Engineer: The target is a CENP-V/GFA domain-containing protein from Venturia, and the binder is a 76-residue minibinder.

Target sequence: MDDTNGSHDTIYNGSCHCKFITYTVGLSLSTPDPRYNATITKCNCTICQKSGNLLIQPDSGTLKVLTPPNWRDVLGDYTFGEKRIHHYFCPHCGVRPFLEGVLVMGGEKIPVQRLNMLSIDGRVDGKEMIELKNIKVKYFSGRDDDWTRGLSDEPYEGGTW

Starting binder: QPDASFDDILSFFELVKAFFKSGDNSSERVVKMYKKFLEFLEKNGEKIAKNPELAKKFRELYQQFERLIDMIIHQQ

Folding the sequences together gives this model.
């Protein structure tokens, strides 16, 4: 089979430590197509620091939790503030593989998802994950609530490394 | 079926730049513009990708949107 578009939507599998949560997800880390230009971020906000988050936006519609069934009802589900974002975690081992929510603003709805890349186990096709060796991380200052601070190649103050 | 011309692509790029320069980063405006940006990329992304300079410009805009969306997510 000729895979002329195999440079996007590489499918990965991942899990929490105890394997109660298992999932597949698509990421397009090396395509020149701007539709797939996901940024890998590390944020200095306290939830991200305490969760060990290294976040990426998955390719749209590709995050599929394989186990457990009814996972939105069964996983640990932490919300705070306006409670729009669900920080899911394994209730047994505590690993936090992903978050999701729906931003509802002015009659518009945008679903959002972020994957903790540290929960990835491998590629579904069994090939070595060589593309992850060249990941470039951008740093984000979530503590300051300051829209003028951009993404940085260096950690922001307050505890990101 | 609407196939954006090169001039239309540049005009949209300038529209998004003006949005960022306006300084009005209300969550409603960010979400609305982000949706328009994603829809434009869905229709025109292949054409943009064939021009490396345009692709770079649009990836930079995408990164700026991702920062603003992340700000909304983390400000919960």
């Amino acid at each position: 089979m000729d895979d002329t578009n195999g440079s996007h939507d590489t499918i990965y599998n991942g899990s929490c430590h105890c394997k109660f949560i298992t999932y597949t997800v698509g990421l397009s880390l090396s395509t020149p197509d701007p539709r797939y230009n996901a940024t890998i971020t590390k944020c200095n906000c306290t939830i991200c620091q305490k969760s060990g988050n290294l976040l990426i936006q998955p390719d749209s519609g590709t995050l599929k939790v394989l186990t457990p069934p009814n996972w939105r009802d069964v996983l640990g589900d932490y919300t705070f503030g306006e409670k729009r974002i669900h920080h899911y975690f394994c209730p047994h081992c505590g690993v936090r593989p992903f978050l999701e929510g729906v931003l509802v603003m002015g009659g518009e709805k945008i679903p959002v998802q972020r994957l903790n890349m540290l929960s990835i186990d491998g590629r579904v096709d069994g090939k070595e994950m060589i593309e992850l060796k060249n990941i470039k991380v951008k740093y984000f200052s979530g503590r300051d609530d300051d829209w003028t601070r951009g993404l940085s190649d260096e950690p922001y103050e307050g505890g990101t490394w | 079926q609407p196939d954006a011309s090169f001039d239309d692509i540049l005009s949209f790029f300038e529209l998004v730049k003006a949005f960022f320069k306006s300084g009005d980063n209300s969550s409603e405006r960010v979400v609305k513009m982000y949706k328009k940006f994603l829809e434009f990329l869905e229709k025109n992304g292949e054409k943009i990708a064939k021009n490396p300079e345009l692709a770079k410009k649009f990836r930079e805009l995408y990164q700026q949107f991702e920062r603003l969306i992340d700000m909304i997510i983390h400000q919960q």

What is the site like?

Analyst: It includes a loop around target Pro34, a hydrophobic strand surface around Leu103 and Ile110, and the aromatics Phe140 and Trp147. Binder helices 2 and 3 lie against them. All structures and binding outcomes here are computed, not measured.

Engineer: Binder loop residue Asn25 rests on target Trp147. Is N25Q harmful or helpful?

Analyst: Neither; it is predicted to be roughly neutral. The longer amide only grazes Trp147, suggesting that contact matters little. The start remains the baseline, which changes only when a variant beats it.

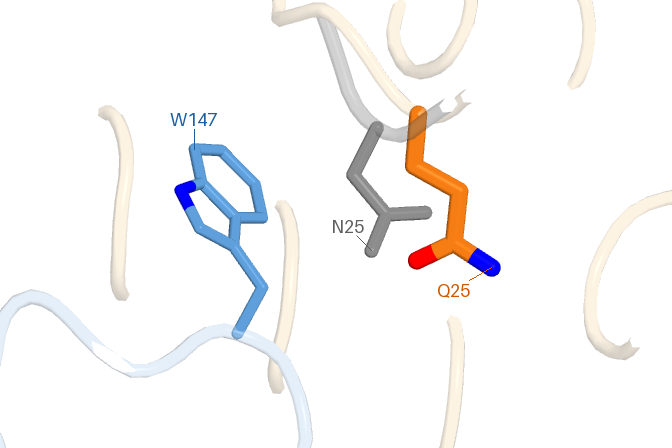
N25Q beside target Trp147, with the old side chain gray, the new one orange and target residues blue. These views use one predicted model apiece and draw its polar contacts as dashes; the text counts only contacts that most of the models share.

Engineer: Binder Gly45, in helix 2, skims the target's Pro34 loop, and terminal Gln76 skims target Phe80. What does G45M with Q76E do?

Analyst: Decline, as modelled. Met45 meets target Pro34 and Arg35, but binder Ile48, Ala49 and Phe58 lose that loop, possibly through crowding. Glu76 pairs with target Arg84 yet approaches the like-charged Glu82.

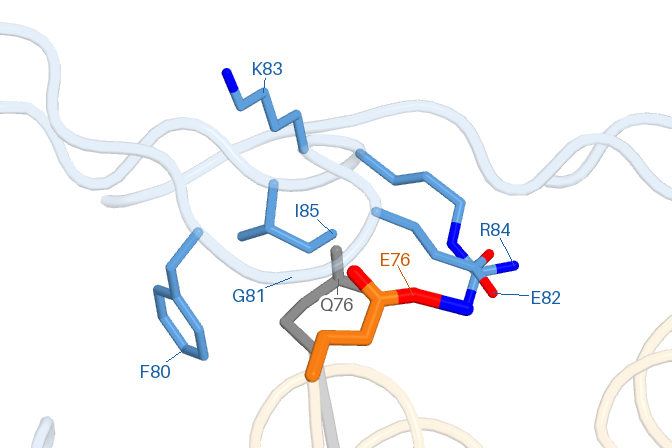
Q76E with target Phe80, Glu82 and Arg84.

Engineer: In helix 3, Arg67 hydrogen-bonds to the target's Trp147 and Arg149 backbone, Ile69 grazes target Val112 and Arg114, and His74 contacts target Cys43, Cys45 and Phe140. Do R67V, I69D and H74W make a stronger partner?

Analyst: No, a far weaker one is predicted, with no reliable placement. Lost hydrogen bonds, charge near hydrophobic residues or excess bulk could each contribute.

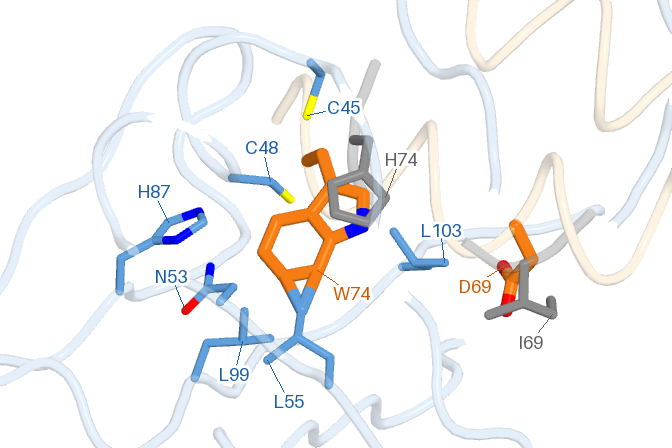
H74W and I69D with target Cys45, Cys48 and Leu103.

Engineer: Binder Glu28 touches target Met105 and Gly106; binder Ile73 touches target Ile85, Val112 and Arg114. Is E28I with I73V likely to harm binding?

Analyst: No, it is predicted neutral. Ile28 makes little contact, while the smaller Val73 keeps Ile85 and Val112, which may suffice.

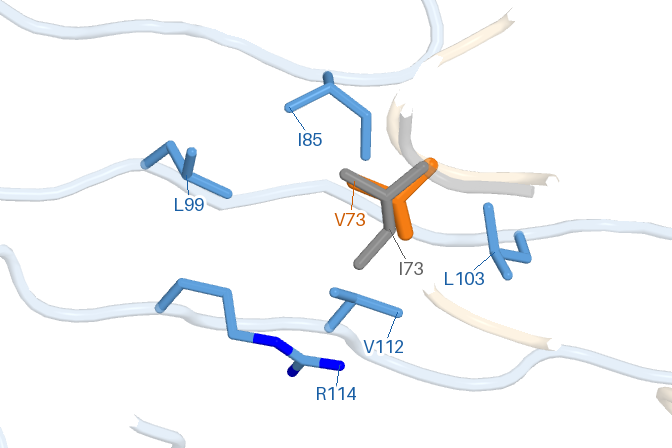
I73V with target Ile85, Val112 and Arg114.

Engineer: Binder Glu46 brushes target Arg35, Glu66 hydrogen-bonds to target Thr39, and Ile69 grazes target Val112. What affinity change is expected from E46K, E66F and I69A?

Analyst: A decrease. Lys46 puts positive charge beside Arg35, Phe66 trades its hydrogen bond for packing on polar residues, and Ala69 offers little surface. Any could be responsible.

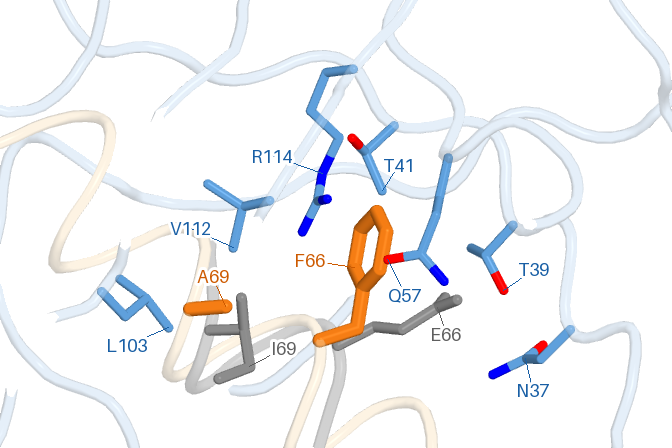
E66F and I69A with target Thr39, Gln57 and Arg114.

Engineer: Binder Lys35 forms a salt bridge with target Glu108, and Arg59 hydrogen-bonds to the target's Pro32 backbone. Does K35D with R59Q help or harm?

Analyst: It harms predicted binding. Gln59 keeps that bond and adds another, so the likelier cause is Asp35 repelling Glu108.

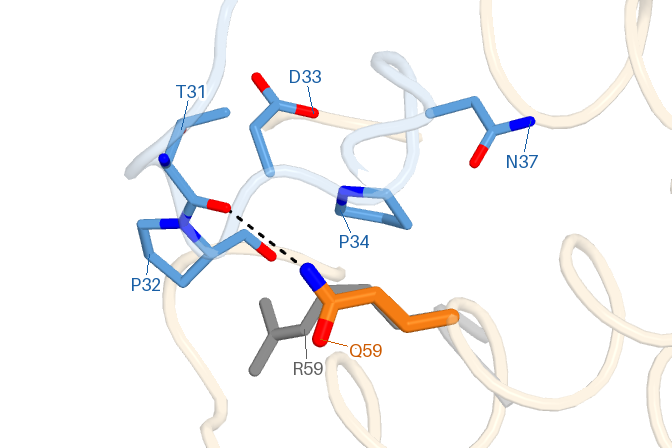
R59Q with target Thr31, Pro32 and Pro34.

Engineer: Binder Ser27, Arg59 and Arg67 lie against target Met105, Pro34 and Phe140, respectively. Briefly, what is the effect of S27D, R59I and R67M?

Analyst: None is predicted. Asp27 stays on Met105, while Ile59 and Met67 give up backbone hydrogen bonds but still pack, Met67 adding target Trp147. Gains and losses may cancel.

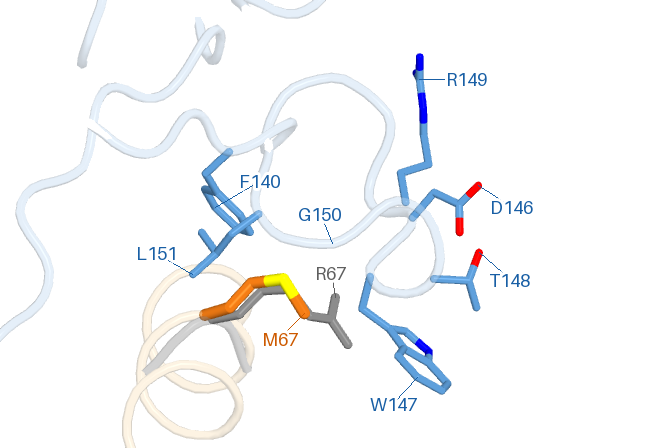
R67M with target Phe140, Trp147 and Leu151.

Engineer: Binder Glu46 scarcely reaches target Arg35. Does E46D give the target a stronger partner?

Analyst: No, an equivalent one is expected. Asp46 forms a salt bridge with Arg35, perhaps offset by repulsion from target Asp33.

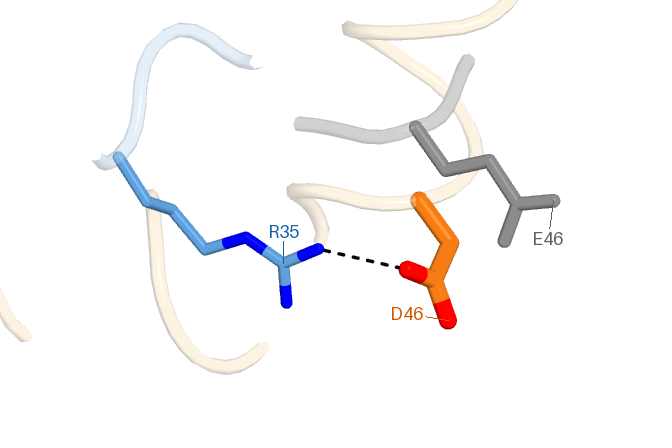
E46D with target Arg35.

Engineer: Binder Ser27 contacts target Met105, Lys35 pairs with target Glu108, and Gln76 skims target Phe80. Are S27E, K35F and Q76E together likely harmful?

Analyst: No, they are predicted neutral. Glu27 keeps Met105, Phe35 leans on Glu108, and Glu76 hydrogen-bonds to target Thr46. Losing the salt bridge seems more tolerable than introducing repulsion.

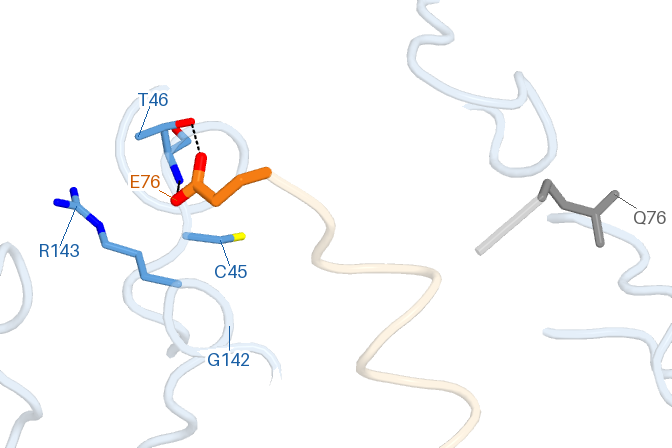
Q76E with target Thr46 and Arg143, the old binder overlaid on the new pose.

Engineer: Binder Ser27 sits on target Met105, and Tyr62, in helix 3, on target Asn37. How is affinity expected to change with S27D and Y62H?

Analyst: It increases in the prediction, making this the baseline. Asp27 pairs with target Arg84, and His62 hydrogen-bonds to the target's Pro34 backbone while touching Arg35 and Asn37. The smaller polar ring may fit that loop better, though neither substitution is isolated.

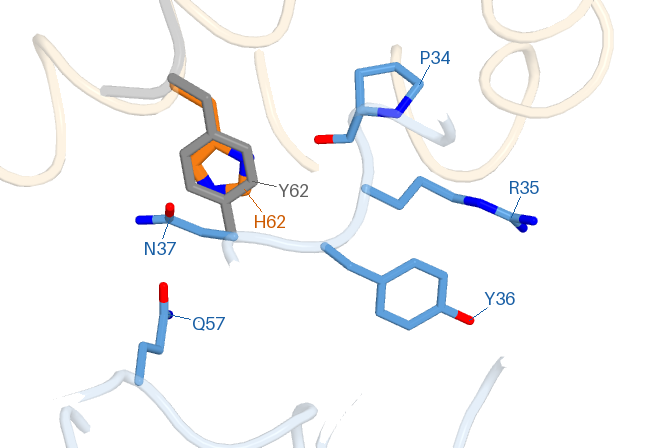
Y62H with target Pro34, Arg35 and Asn37.

Engineer: Binder Tyr34 now grazes target Gln57, Leu41 contacts target Pro34 and Arg35, and Ile69 contacts target Val112. Are Y34N, L41W and I69W helpful or harmful?

Analyst: Very harmful, as modelled, and no dependable complex emerges. Two tryptophans may be too bulky, but there are no contacts to confirm that.

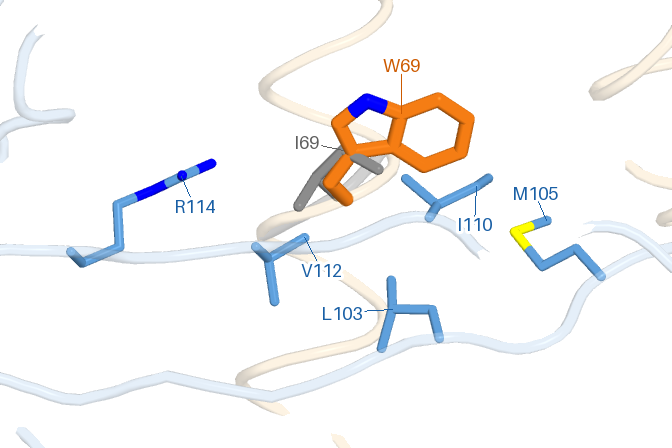
I69W with target Leu103, Ile110 and Val112.

Engineer: Binder Gln75, ending helix 3, lightly touches target Phe80 and Arg84. What is the consequence of Q75R?

Analyst: None, by prediction. Arg75 only brushes target Asp145. Binder Asp27 loses its salt bridge, suggesting that pairing is dispensable.

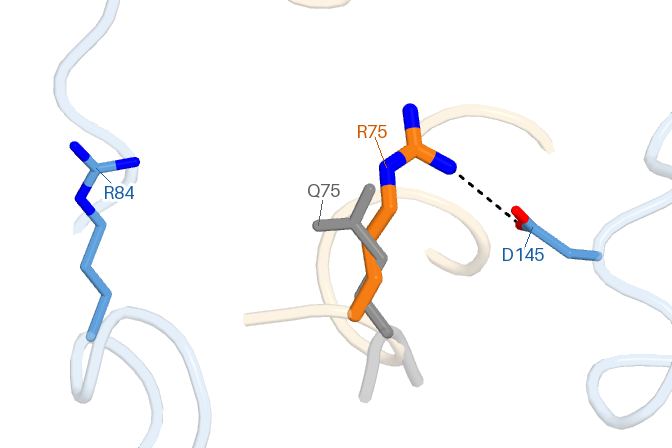
Q75R with target Arg84 and Asp145.

Engineer: Binder Glu28 contacts target Met105, Arg59 target Pro32 and Pro34, and Arg67 target Phe140 and Gly150. Do E28A, R59I and R67M make a stronger partner?

Analyst: No, an equivalent one is predicted. Ala28 nearly leaves Met105, Ile59 keeps both prolines, and Met67 adds target Trp147 and Leu151. These changes may offset each other.

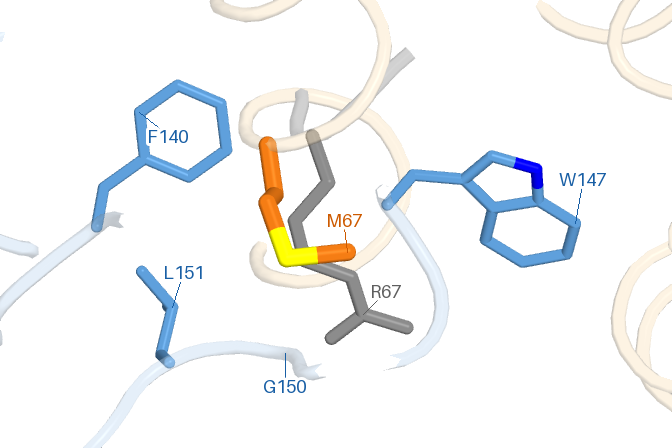
R67M with target Phe140, Trp147, Gly150 and Leu151.

Engineer: Binder Tyr34 skims target Gln57, Glu46 now pairs with target Arg35, and Ile69 rests on target Val112. Are Y34N, E46Q and I69M likely to hurt?

Analyst: Yes, weaker binding is expected. Asn34 has no lasting contact, neutral Gln46 loses the salt bridge, and Met69 sits loosely. Each could contribute.

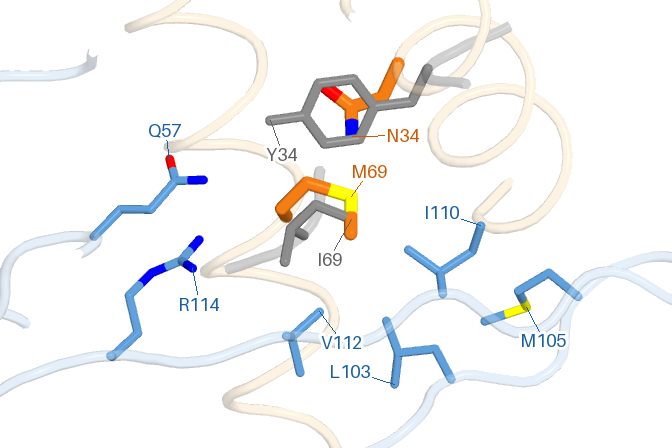
I69M and Y34N with target Gln57, Leu103 and Val112.

Engineer: Binder Arg67 touches target Phe140 and Gly150. What affinity change is expected from R67M alone?

Analyst: An increase, so it joins the baseline. Met67 keeps both and adds target Trp147 and Leu151; a flexible nonpolar chain probably suits this patch. That implies E28A, R59I or both mask its benefit in the earlier combination.

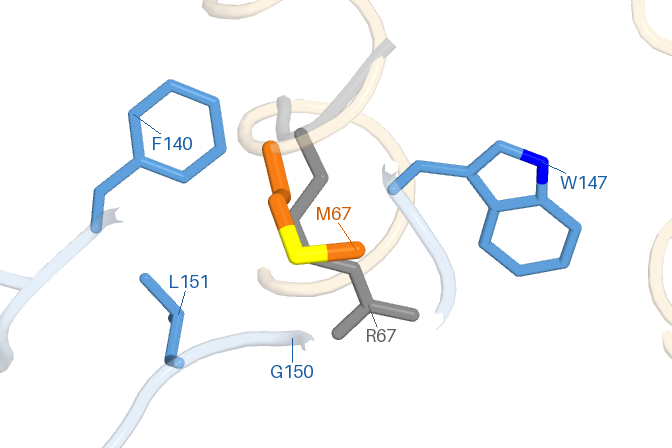
R67M among target Phe140, Trp147, Gly150 and Leu151.

Engineer: Binder Lys32 grazes target Gly106 and Glu108, while Gln63 hydrogen-bonds to target Thr39 and touches its Leu151. Is K32R with Q63E harmful or helpful?

Analyst: Neither, as computed. Arg32 makes no stable contact, and the similarly shaped Glu63 preserves both interactions, which probably explains it.

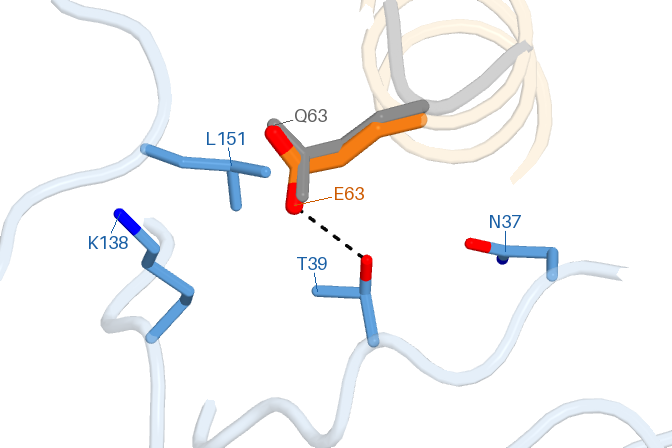
Q63E with target Thr39 and Leu151.

Engineer: Binder Leu10, in helix 1, has no stable target contact. Val31 touches target Leu103, Met105 and Ile110, and Ala55 skims target Pro32 and Pro34. Can you sum up L10I, V31I and A55S?

Analyst: Improvement is predicted, and all three are kept. Ser55 hydrogen-bonds to the Pro32 backbone, Ile31 holds Met105 and Ile110, and Ile10 stays off the interface. The new hydroxyl may help, though binder Arg59 loses its own bond to Pro32 and no substitution can be credited alone.

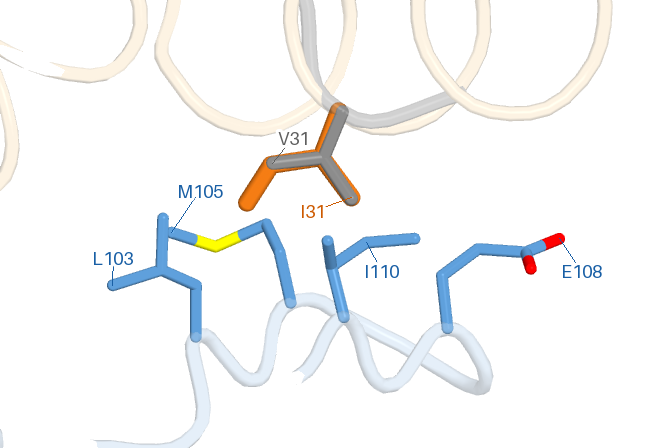
V31I with target Leu103, Met105 and Ile110.

Engineer: Which design is best overall?

Analyst: That last variant, carrying L10I, S27D, V31I, A55S, Y62H and R67M. Its predicted binding is far better than the start's, with a confidently modelled interface.

Final binder: QPDASFDDIISFFELVKAFFKSGDNSDERVIKMYKKFLEFLEKNGEKIAKNPELSKKFRELHQQFEMLIDMIIHQQ

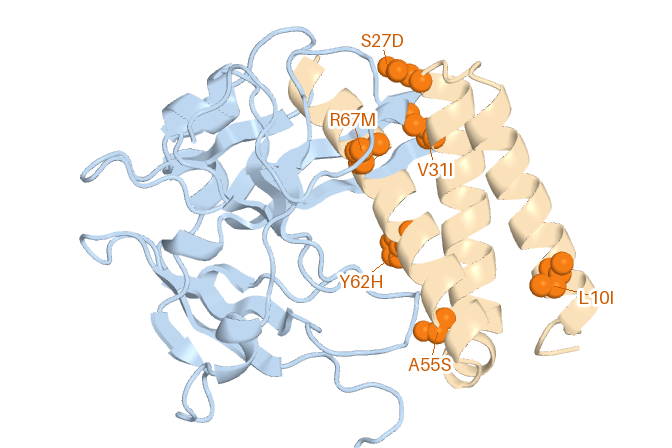
The final complex, with the target pale blue, the binder pale orange and substituted side chains as orange spheres.

Engineer: What does this target want from a binder?

Analyst: The predictions favor nonpolar packing: binder Met67, Leu68 and Met71 around target Trp147, and binder isoleucines 31, 69, 72 and 73 on the hydrophobic strands. At the target's Pro34 loop, they favor packing by binder Leu41, Ile48 and Phe58, with backbone hydrogen bonds from Ser55 and His62. Binder Lys35, Glu46 and Asp70 supply opposite charges for target Glu108, Arg35 and Arg114, respectively.

They disfavor like charges facing those partners at binder positions 35 and 46, and added bulk at 41, 45, 66 and 74. Every variant replacing binder Ile69 also fares worse. These warnings all come from combined substitutions, so the blame on any single position remains an inference.